# Substitutions in a minibinder against a Plectus sambesii galectin

The binder, an 87-residue helical miniprotein, covered a patch of β-strands and flanking loops on a galectin from Plectus sambesii. This surface mixed exposed aromatic rings with polar and charged side chains. All structures and binding effects were computed, not measured.

Target sequence (possibly one domain of the protein): MHIHHPETPFYHCVAGKIHPGMKIEVYGKVKHGCHQSFTVELVSGPTIVLHMNPRFGYGGCHELVMNSNIGGCWGHEERHHNPFHHGDHFDLKIKVHESHYDITVNGCHVCHFHHRMSPFTVDGLRIHGDVKIEDIHLHHHHC

Starting binder: GRRRRARRKALAAALGNLGQAYFYLGEAYAVLANNTDDPAPTPEQRREYRRQARRYYRKALKYYRKAIALDPSSRPRYPGYGYVRHQ

Each mutant was made from the current lead, initially the starting binder, and compared with it.

## Tyr83Phe

Tyr83, in the binder's fourth helix, lay against target His35, His128 and Gly129 and hydrogen-bonded to His128 and the Thr39 backbone. With phenylalanine there, the mutant was about as likely to bind, by the model, and the lead stayed unchanged. Phe83 kept only the His35 contact, suggesting that an aromatic ring sufficed in this background.

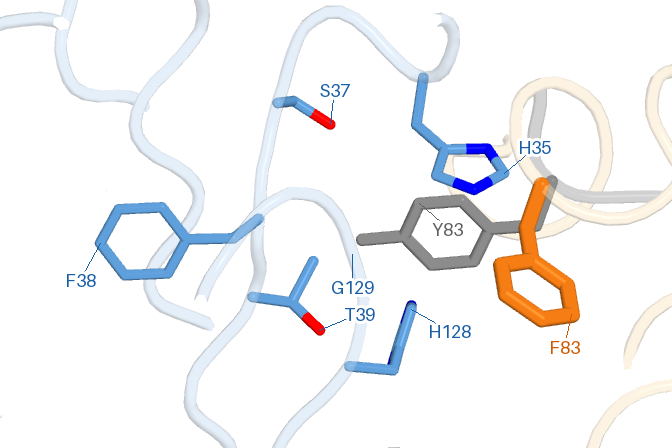
Tyr83Phe near target His35, Thr39, His128 and Gly129, with the old side chain gray, the new one orange and the target blue. These views use one predicted model apiece and draw its polar contacts as dashes; the text counts only contacts that most of the models share.

## Glu27Lys

Glu27, in the first helix, touched target Pro9 and hydrogen-bonded to His128. The lysine mutant was expected to be a far weaker binder and was dropped. It could not be placed reliably on the target. Lysine's amine cannot accept a hydrogen bond as a carboxylate does, which may have cost the link to His128.

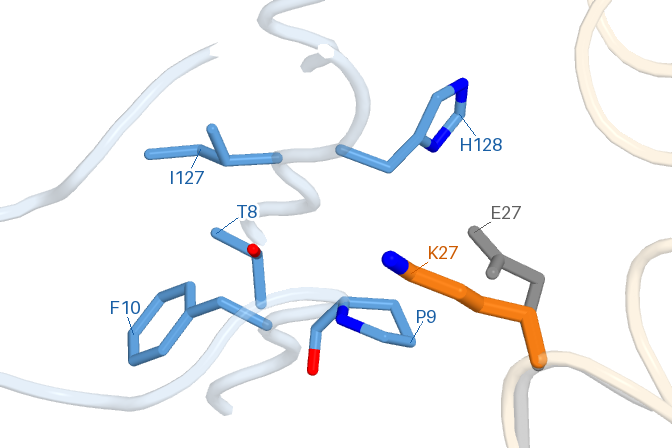
Glu27Lys, laid onto the earlier pose, near target Pro9 and His128.

## Val31Met

Methionine replaced Val31, which rested on target Phe10 and Tyr11. Binding became much less likely, by the model, and the mutant was set aside. No dependable binding mode emerged, perhaps because the longer side chain did not fit where compact valine had.

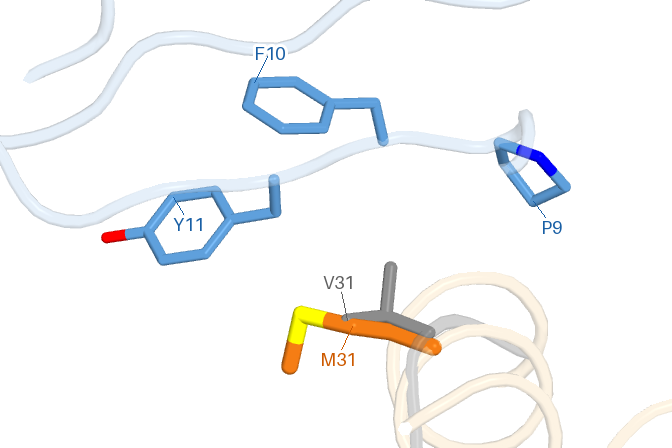
Val31Met beside target Pro9, Phe10 and Tyr11.

## Arg85Thr

Arg85, in the fourth helix, only grazed target Tyr58. Threonine left the predicted binding essentially unchanged and was not adopted. Thr85 made no persistent contact, and binder Tyr83 lost its bond to the target's His128 backbone. Neither interaction appeared to matter much here.

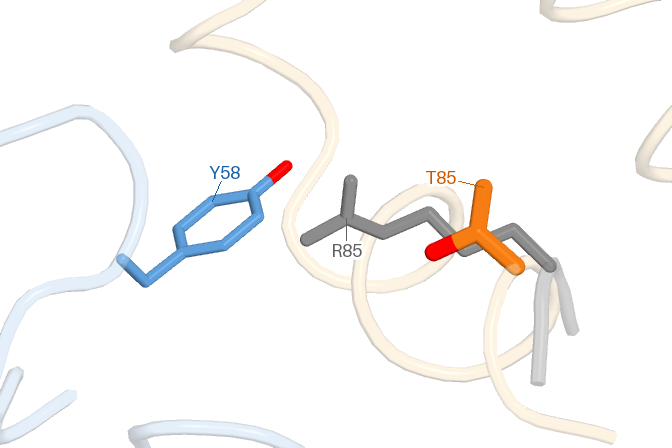
Arg85Thr near target Tyr58.

## Pro79Tyr

Tyrosine was substituted for Pro79, which sat against target His51. The mutant was less likely to bind, by the model, so proline stayed. Its position on the target was uncertain. The large ring may have crowded the site, or the fourth helix may have needed proline's rigidity.

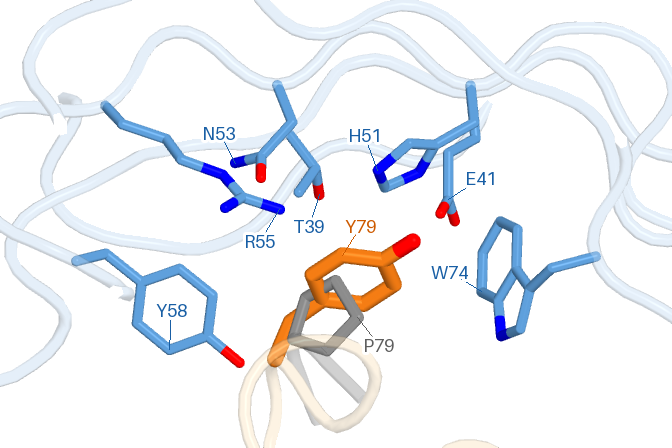
Pro79Tyr among target His51, Asn53, Arg55 and Trp74.

## Asn34Asp

Asn34, in the first helix, touched target Glu7. A much weaker binder was expected from the aspartate substitution, which was discarded. The model found no trustworthy arrangement of the complex. Since the two side chains are nearly the same size, repulsion from Glu7 was the likely cause.

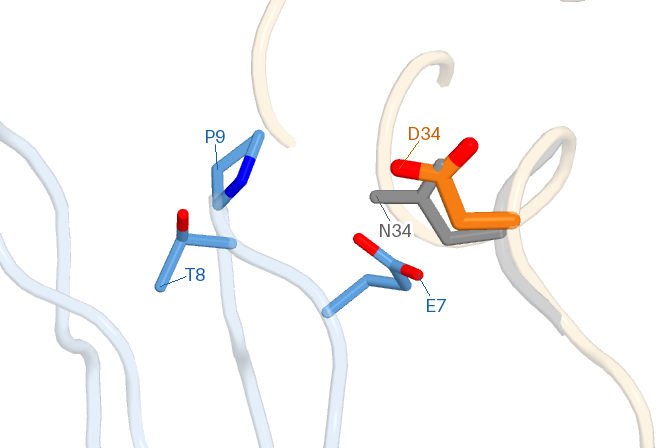
Asn34Asp, laid onto the earlier pose, near target Glu7 and Pro9.

## Ala30Pro

Ala30 lay against target Pro9. Proline in its place made binding far less likely, by the model, and was rejected. The mutant had no well-defined position on the target. Proline lacks the amide hydrogen that a helix needs and probably distorted this contact-bearing stretch.

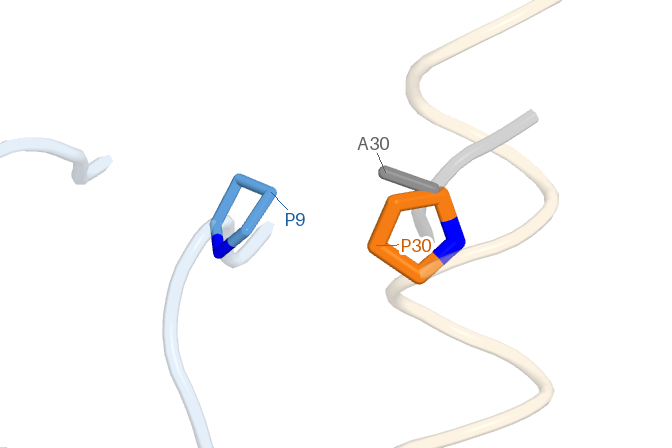
Ala30Pro opposite target Pro9.

## Tyr83Lys

Lysine replaced Tyr83, whose ring met target His35, His128 and Gly129. This mutant was expected to bind far more weakly and was not kept. It could not be docked with confidence. As phenylalanine had been tolerated, the likely problem was the exchange of a flat ring for a flexible, charged chain.

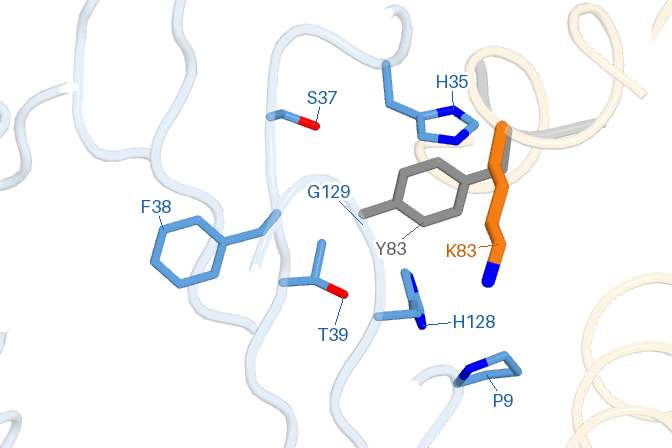
Tyr83Lys, laid onto the earlier pose, near target His35, His128 and Gly129.

## Asn34His and Arg75Leu

Asn34 touched target Glu7, while Arg75, in the third helix, only brushed target Tyr58. The double mutant was expected to be a much stronger binder and became the current lead.

His34 contacted both Glu7 and Pro9, and Leu75 lay against Tyr58 and hydrogen-bonded to it through the backbone. Binder Tyr24 and Pro79 gained contacts with target His128 and Asn53, respectively, while binder Tyr83 lost its bond to the His128 backbone. Histidine plausibly offered Pro9 a ring without repelling Glu7, and leucine gave Tyr58 a nonpolar partner. Neither substitution was tested alone, so the credit could not be divided.

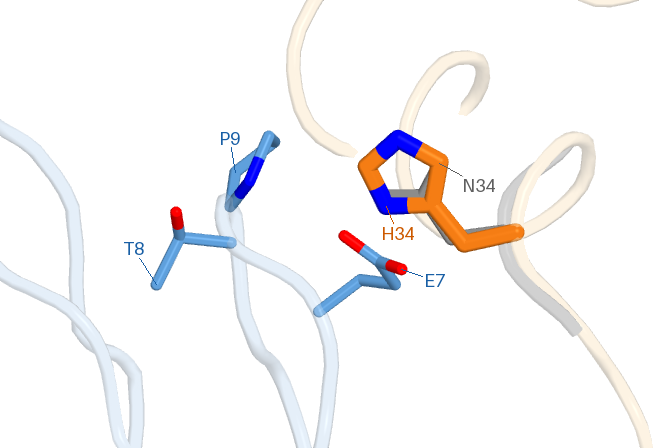
Asn34His beside target Glu7, Thr8 and Pro9.

## Pro76Lys

Pro76 formed a backbone hydrogen bond with target Arg55. With lysine there, the mutant was more likely to bind, by the model, and it took over as the current lead. Lys76 kept that bond and reached target Gly59, while binder Arg85 settled against target Tyr58. A flexible residue may have let this segment fit the target loop more closely.

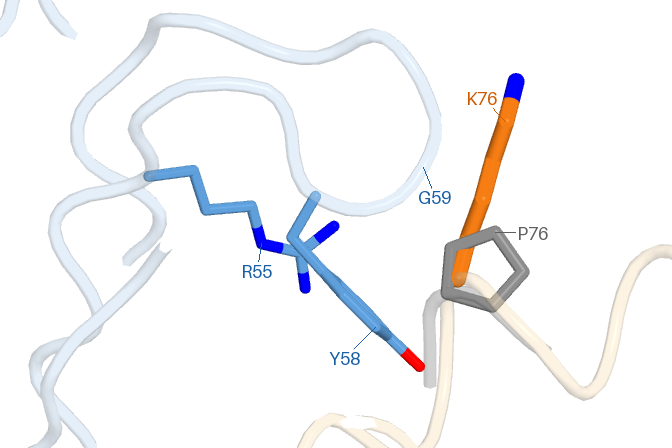
Pro76Lys near target Arg55, Tyr58 and Gly59.

## Tyr83Phe with His34, Leu75 and Lys76

In the current lead, Tyr83 still touched target His35, His128 and Gly129, but now hydrogen-bonded to Ser37 and Thr39. This time the phenylalanine mutant was expected to be a weaker binder, and tyrosine was retained.

Phe83 preserved the ring contacts without the hydrogen bonds. Binder Pro79 gained target Thr39, and binder Lys76 left target Gly59. The hydroxyl's value apparently depended on its surroundings, since it had been dispensable in the starting design.

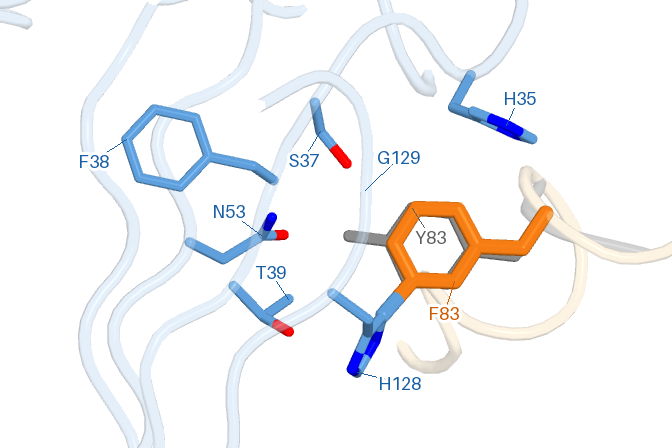
Tyr83Phe among target His35, Ser37, Thr39 and His128.

## Tyr78Trp

Tyr78, in a binder loop, leaned on target Trp74 and made a backbone hydrogen bond to Tyr58. Tryptophan lowered the modelled likelihood of binding and was not carried forward. Both interactions survived, but binder Lys76 lost target Gly59. The larger ring may have shifted the loop, though the contacts offered little explanation.

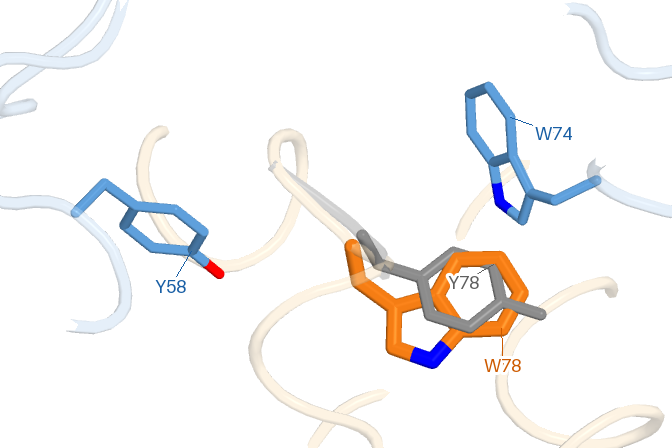
Tyr78Trp near target Tyr58 and Trp74.

## Gln20Met

Gln20, in the first helix, made only glancing contact with target Ile48, Asn69 and Trp74. The methionine mutant was nevertheless expected to be a far weaker binder and was dropped.

Met20 and binder Pro79 both came to rest on Trp74, and binder Tyr83 reached target Cys34. However, binder Tyr24 and Glu27 lost their contact and hydrogen bond, respectively, with target His128, and binder Val31 left target Tyr11. The new packing seemed to pull the first helix out of position.

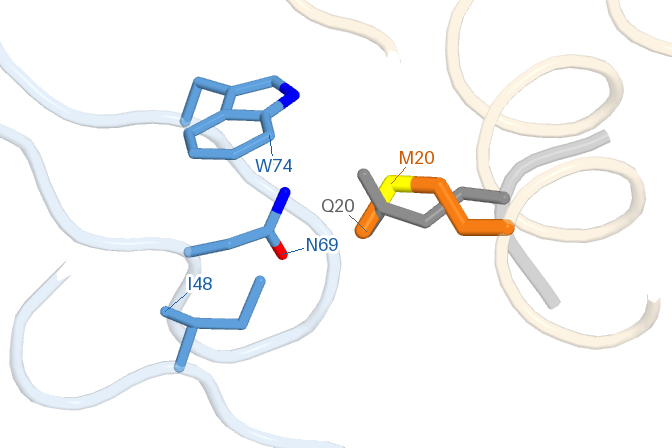
Gln20Met near target Ile48, Asn69 and Trp74.

## Asn17His and Tyr24Ile

Asn17 hydrogen-bonded to the backbone of target Gly72. Tyr24 bonded to target Glu41 and Arg126 and lay against Arg126 and His128. Replacing both made binding much less likely, by the model, and neither change was kept. No reliable complex was obtained. Isoleucine lacks tyrosine's reach and hydroxyl, but His17 could also have been responsible.

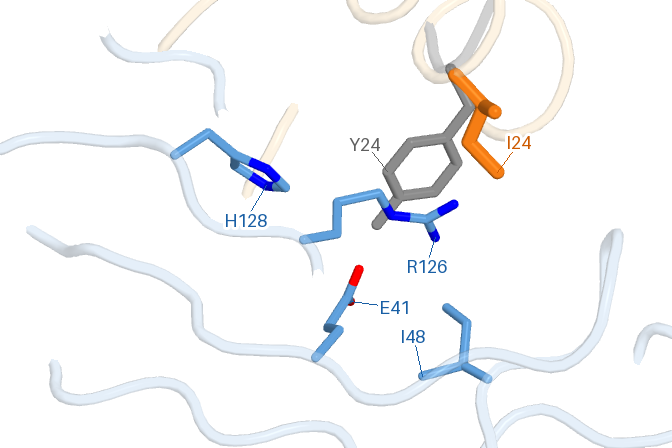
Tyr24Ile, laid onto the earlier pose, near target Glu41, Arg126 and His128.

## Gly82Pro

Gly82, in the fourth helix, made a backbone hydrogen bond to target His35. Proline was expected to weaken binding greatly, so glycine remained.

Pro82 kept the bond and touched target His35 and Tyr58, while binder Pro79 and Tyr83 gained contacts with target Trp74 and Ser37, respectively. In exchange, binder Tyr24, Leu75 and Lys76 lost their respective packing against target His128, Tyr58 and Gly59. The rigid ring probably displaced better-placed contacts.

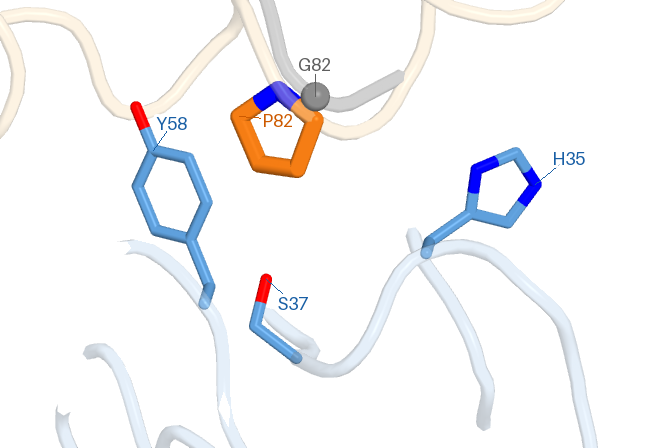
Gly82Pro near target His35, Ser37 and Tyr58.

## Gly82Pro and Tyr83Phe

This mutant altered both Gly82, bonded to target His35, and Tyr83, bonded to target Ser37 and Thr39. It was far less likely to bind, by the model, and was discarded.

Those bonds disappeared, and Phe83 touched only His35. Pro82 met His35 and, along with binder Pro79, target Tyr58, which binder Leu75 no longer covered. Binder Glu27 and Arg85 lost their bonds to target His128 and Gln36, respectively. Each substitution had been unfavorable alone in this lead, and neither appeared to rescue the other.

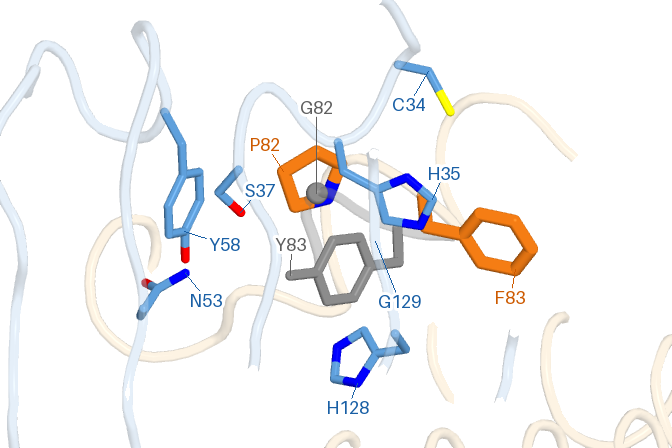
Gly82Pro and Tyr83Phe near target His35, Ser37, Tyr58 and His128.

## Lys76Tyr

Lys76 touched target Gly59 and bonded through its backbone to Arg55. With tyrosine, a much weaker binder was expected, and the lead was unchanged.

Tyr76 kept both interactions and added target Tyr58, to which binder Gly82 also formed a backbone bond. Binder Leu75 lost Tyr58 entirely, however, and binder Arg77 lost its backbone bond to target Trp74. The bulky ring seemed to compete with Leu75, and reaching Gly59 was evidently not enough.

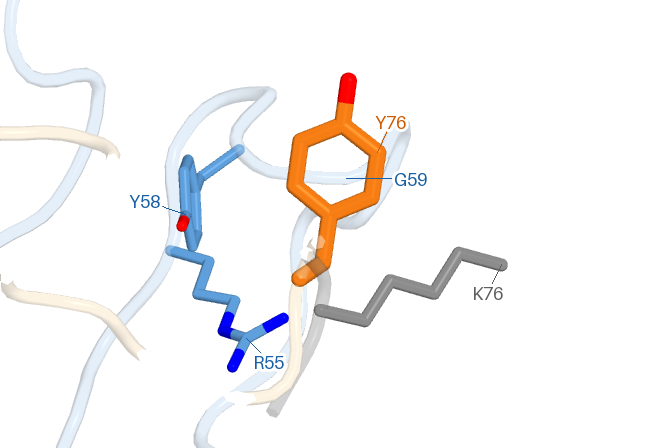
Lys76Tyr near target Arg55, Tyr58 and Gly59.

## Lys76Pro and Arg77Leu

Lys76, which contacted target Arg55 and Gly59, reverted to proline, and leucine replaced Arg77, which lay against target Trp74. The mutant was less likely to bind, by the model, and was not adopted.

Pro76 kept only the Arg55 bond. Leu77 preserved arginine's packing and backbone bond with Trp74, but binder Tyr78 lost contact with that ring. Undoing the earlier gain at position 76 could account for the decline, leaving leucine's own effect unresolved.

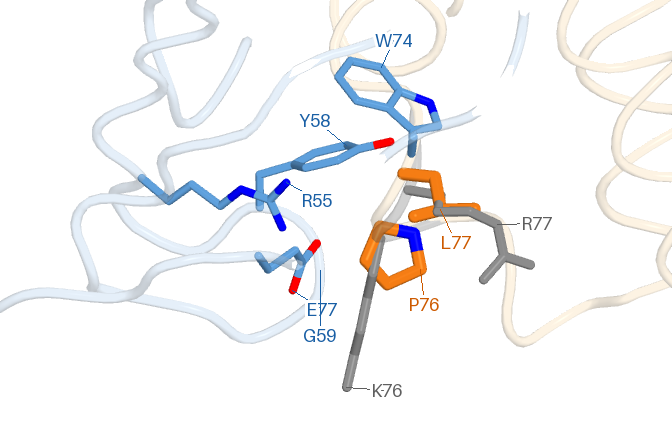
Lys76Pro and Arg77Leu near target Arg55, Gly59 and Trp74.

## Tyr78Trp and Tyr83Phe

Tyr78 contacted target Tyr58 and Trp74, and Tyr83 hydrogen-bonded to target Ser37 and Thr39. Together, the substitutions were expected to give a far weaker binder and were rejected.

Both new rings kept the old packing, but the bonds to Ser37 and Thr39 were gone. Binder Tyr24 also left target His128, and binder Pro79 left target Asn53. The costs of the single substitutions appeared to accumulate.

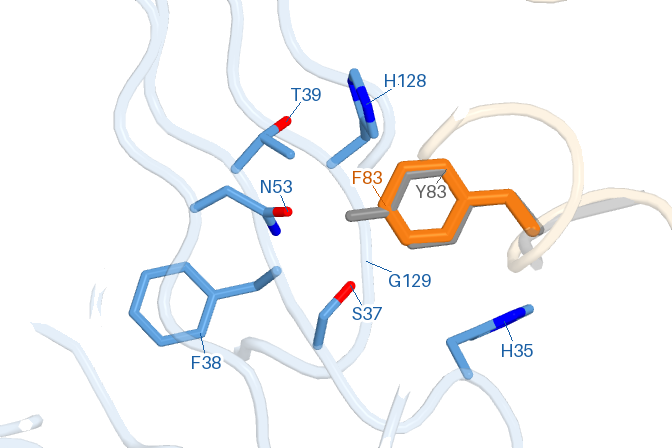
Tyr83Phe in the double mutant, near target His35, Ser37, Thr39 and His128.

## The final design

The best design carried Asn34His, Arg75Leu and Pro76Lys. It was expected to be a far stronger binder than the starting design, and its interface was modelled with confidence.

Final binder: GRRRRARRKALAAALGNLGQAYFYLGEAYAVLAHNTDDPAPTPEQRREYRRQARRYYRKALKYYRKAIALDPSSLKRYPGYGYVRHQ

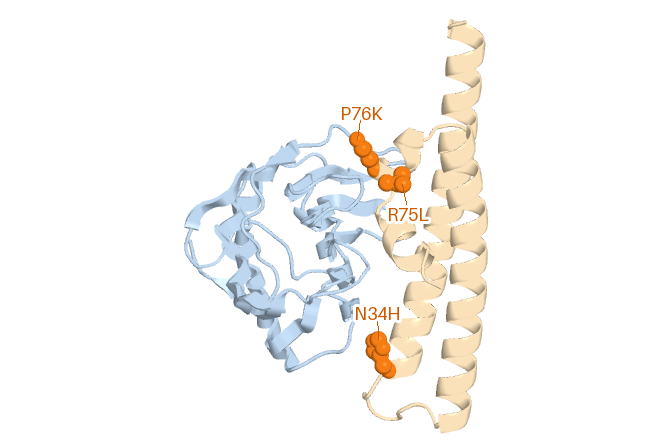
The final complex, with the target pale blue, the binder pale orange and the Asn34His, Arg75Leu and Pro76Lys side chains as orange spheres.

## What the predictions favored

Two binder regions carried the predicted interface. In the first helix, the predictions favored a hydrogen-bond acceptor, Glu27, facing target His128, and compact Ala30 and Val31 against target Pro9, Phe10 and Tyr11. Polar Gln20 was preferred to methionine. Asn17 and Tyr24 supplied hydrogen bonds to target Gly72, Glu41 and Arg126, although they were tested only together.

In the second region, residues 75 to 78 held target Arg55, Tyr58 and Trp74 through backbone hydrogen bonds and packing. Nonpolar Leu75 on Tyr58 was favored jointly with the first helix's His34 beside target Glu7 and Pro9. The model also preferred flexible Lys76, tyrosine at 78, small Pro79 and Gly82, and an aromatic ring at 83, ideally with a hydroxyl for target Ser37 and Thr39.

The predictions disfavored an acid near target Glu7, lysine at binder positions 27 or 83, proline at 30 or 82, and bulkier side chains at 31, 76, 78 or 79. New contacts were a poor trade when they displaced existing ones at target His128 or Tyr58.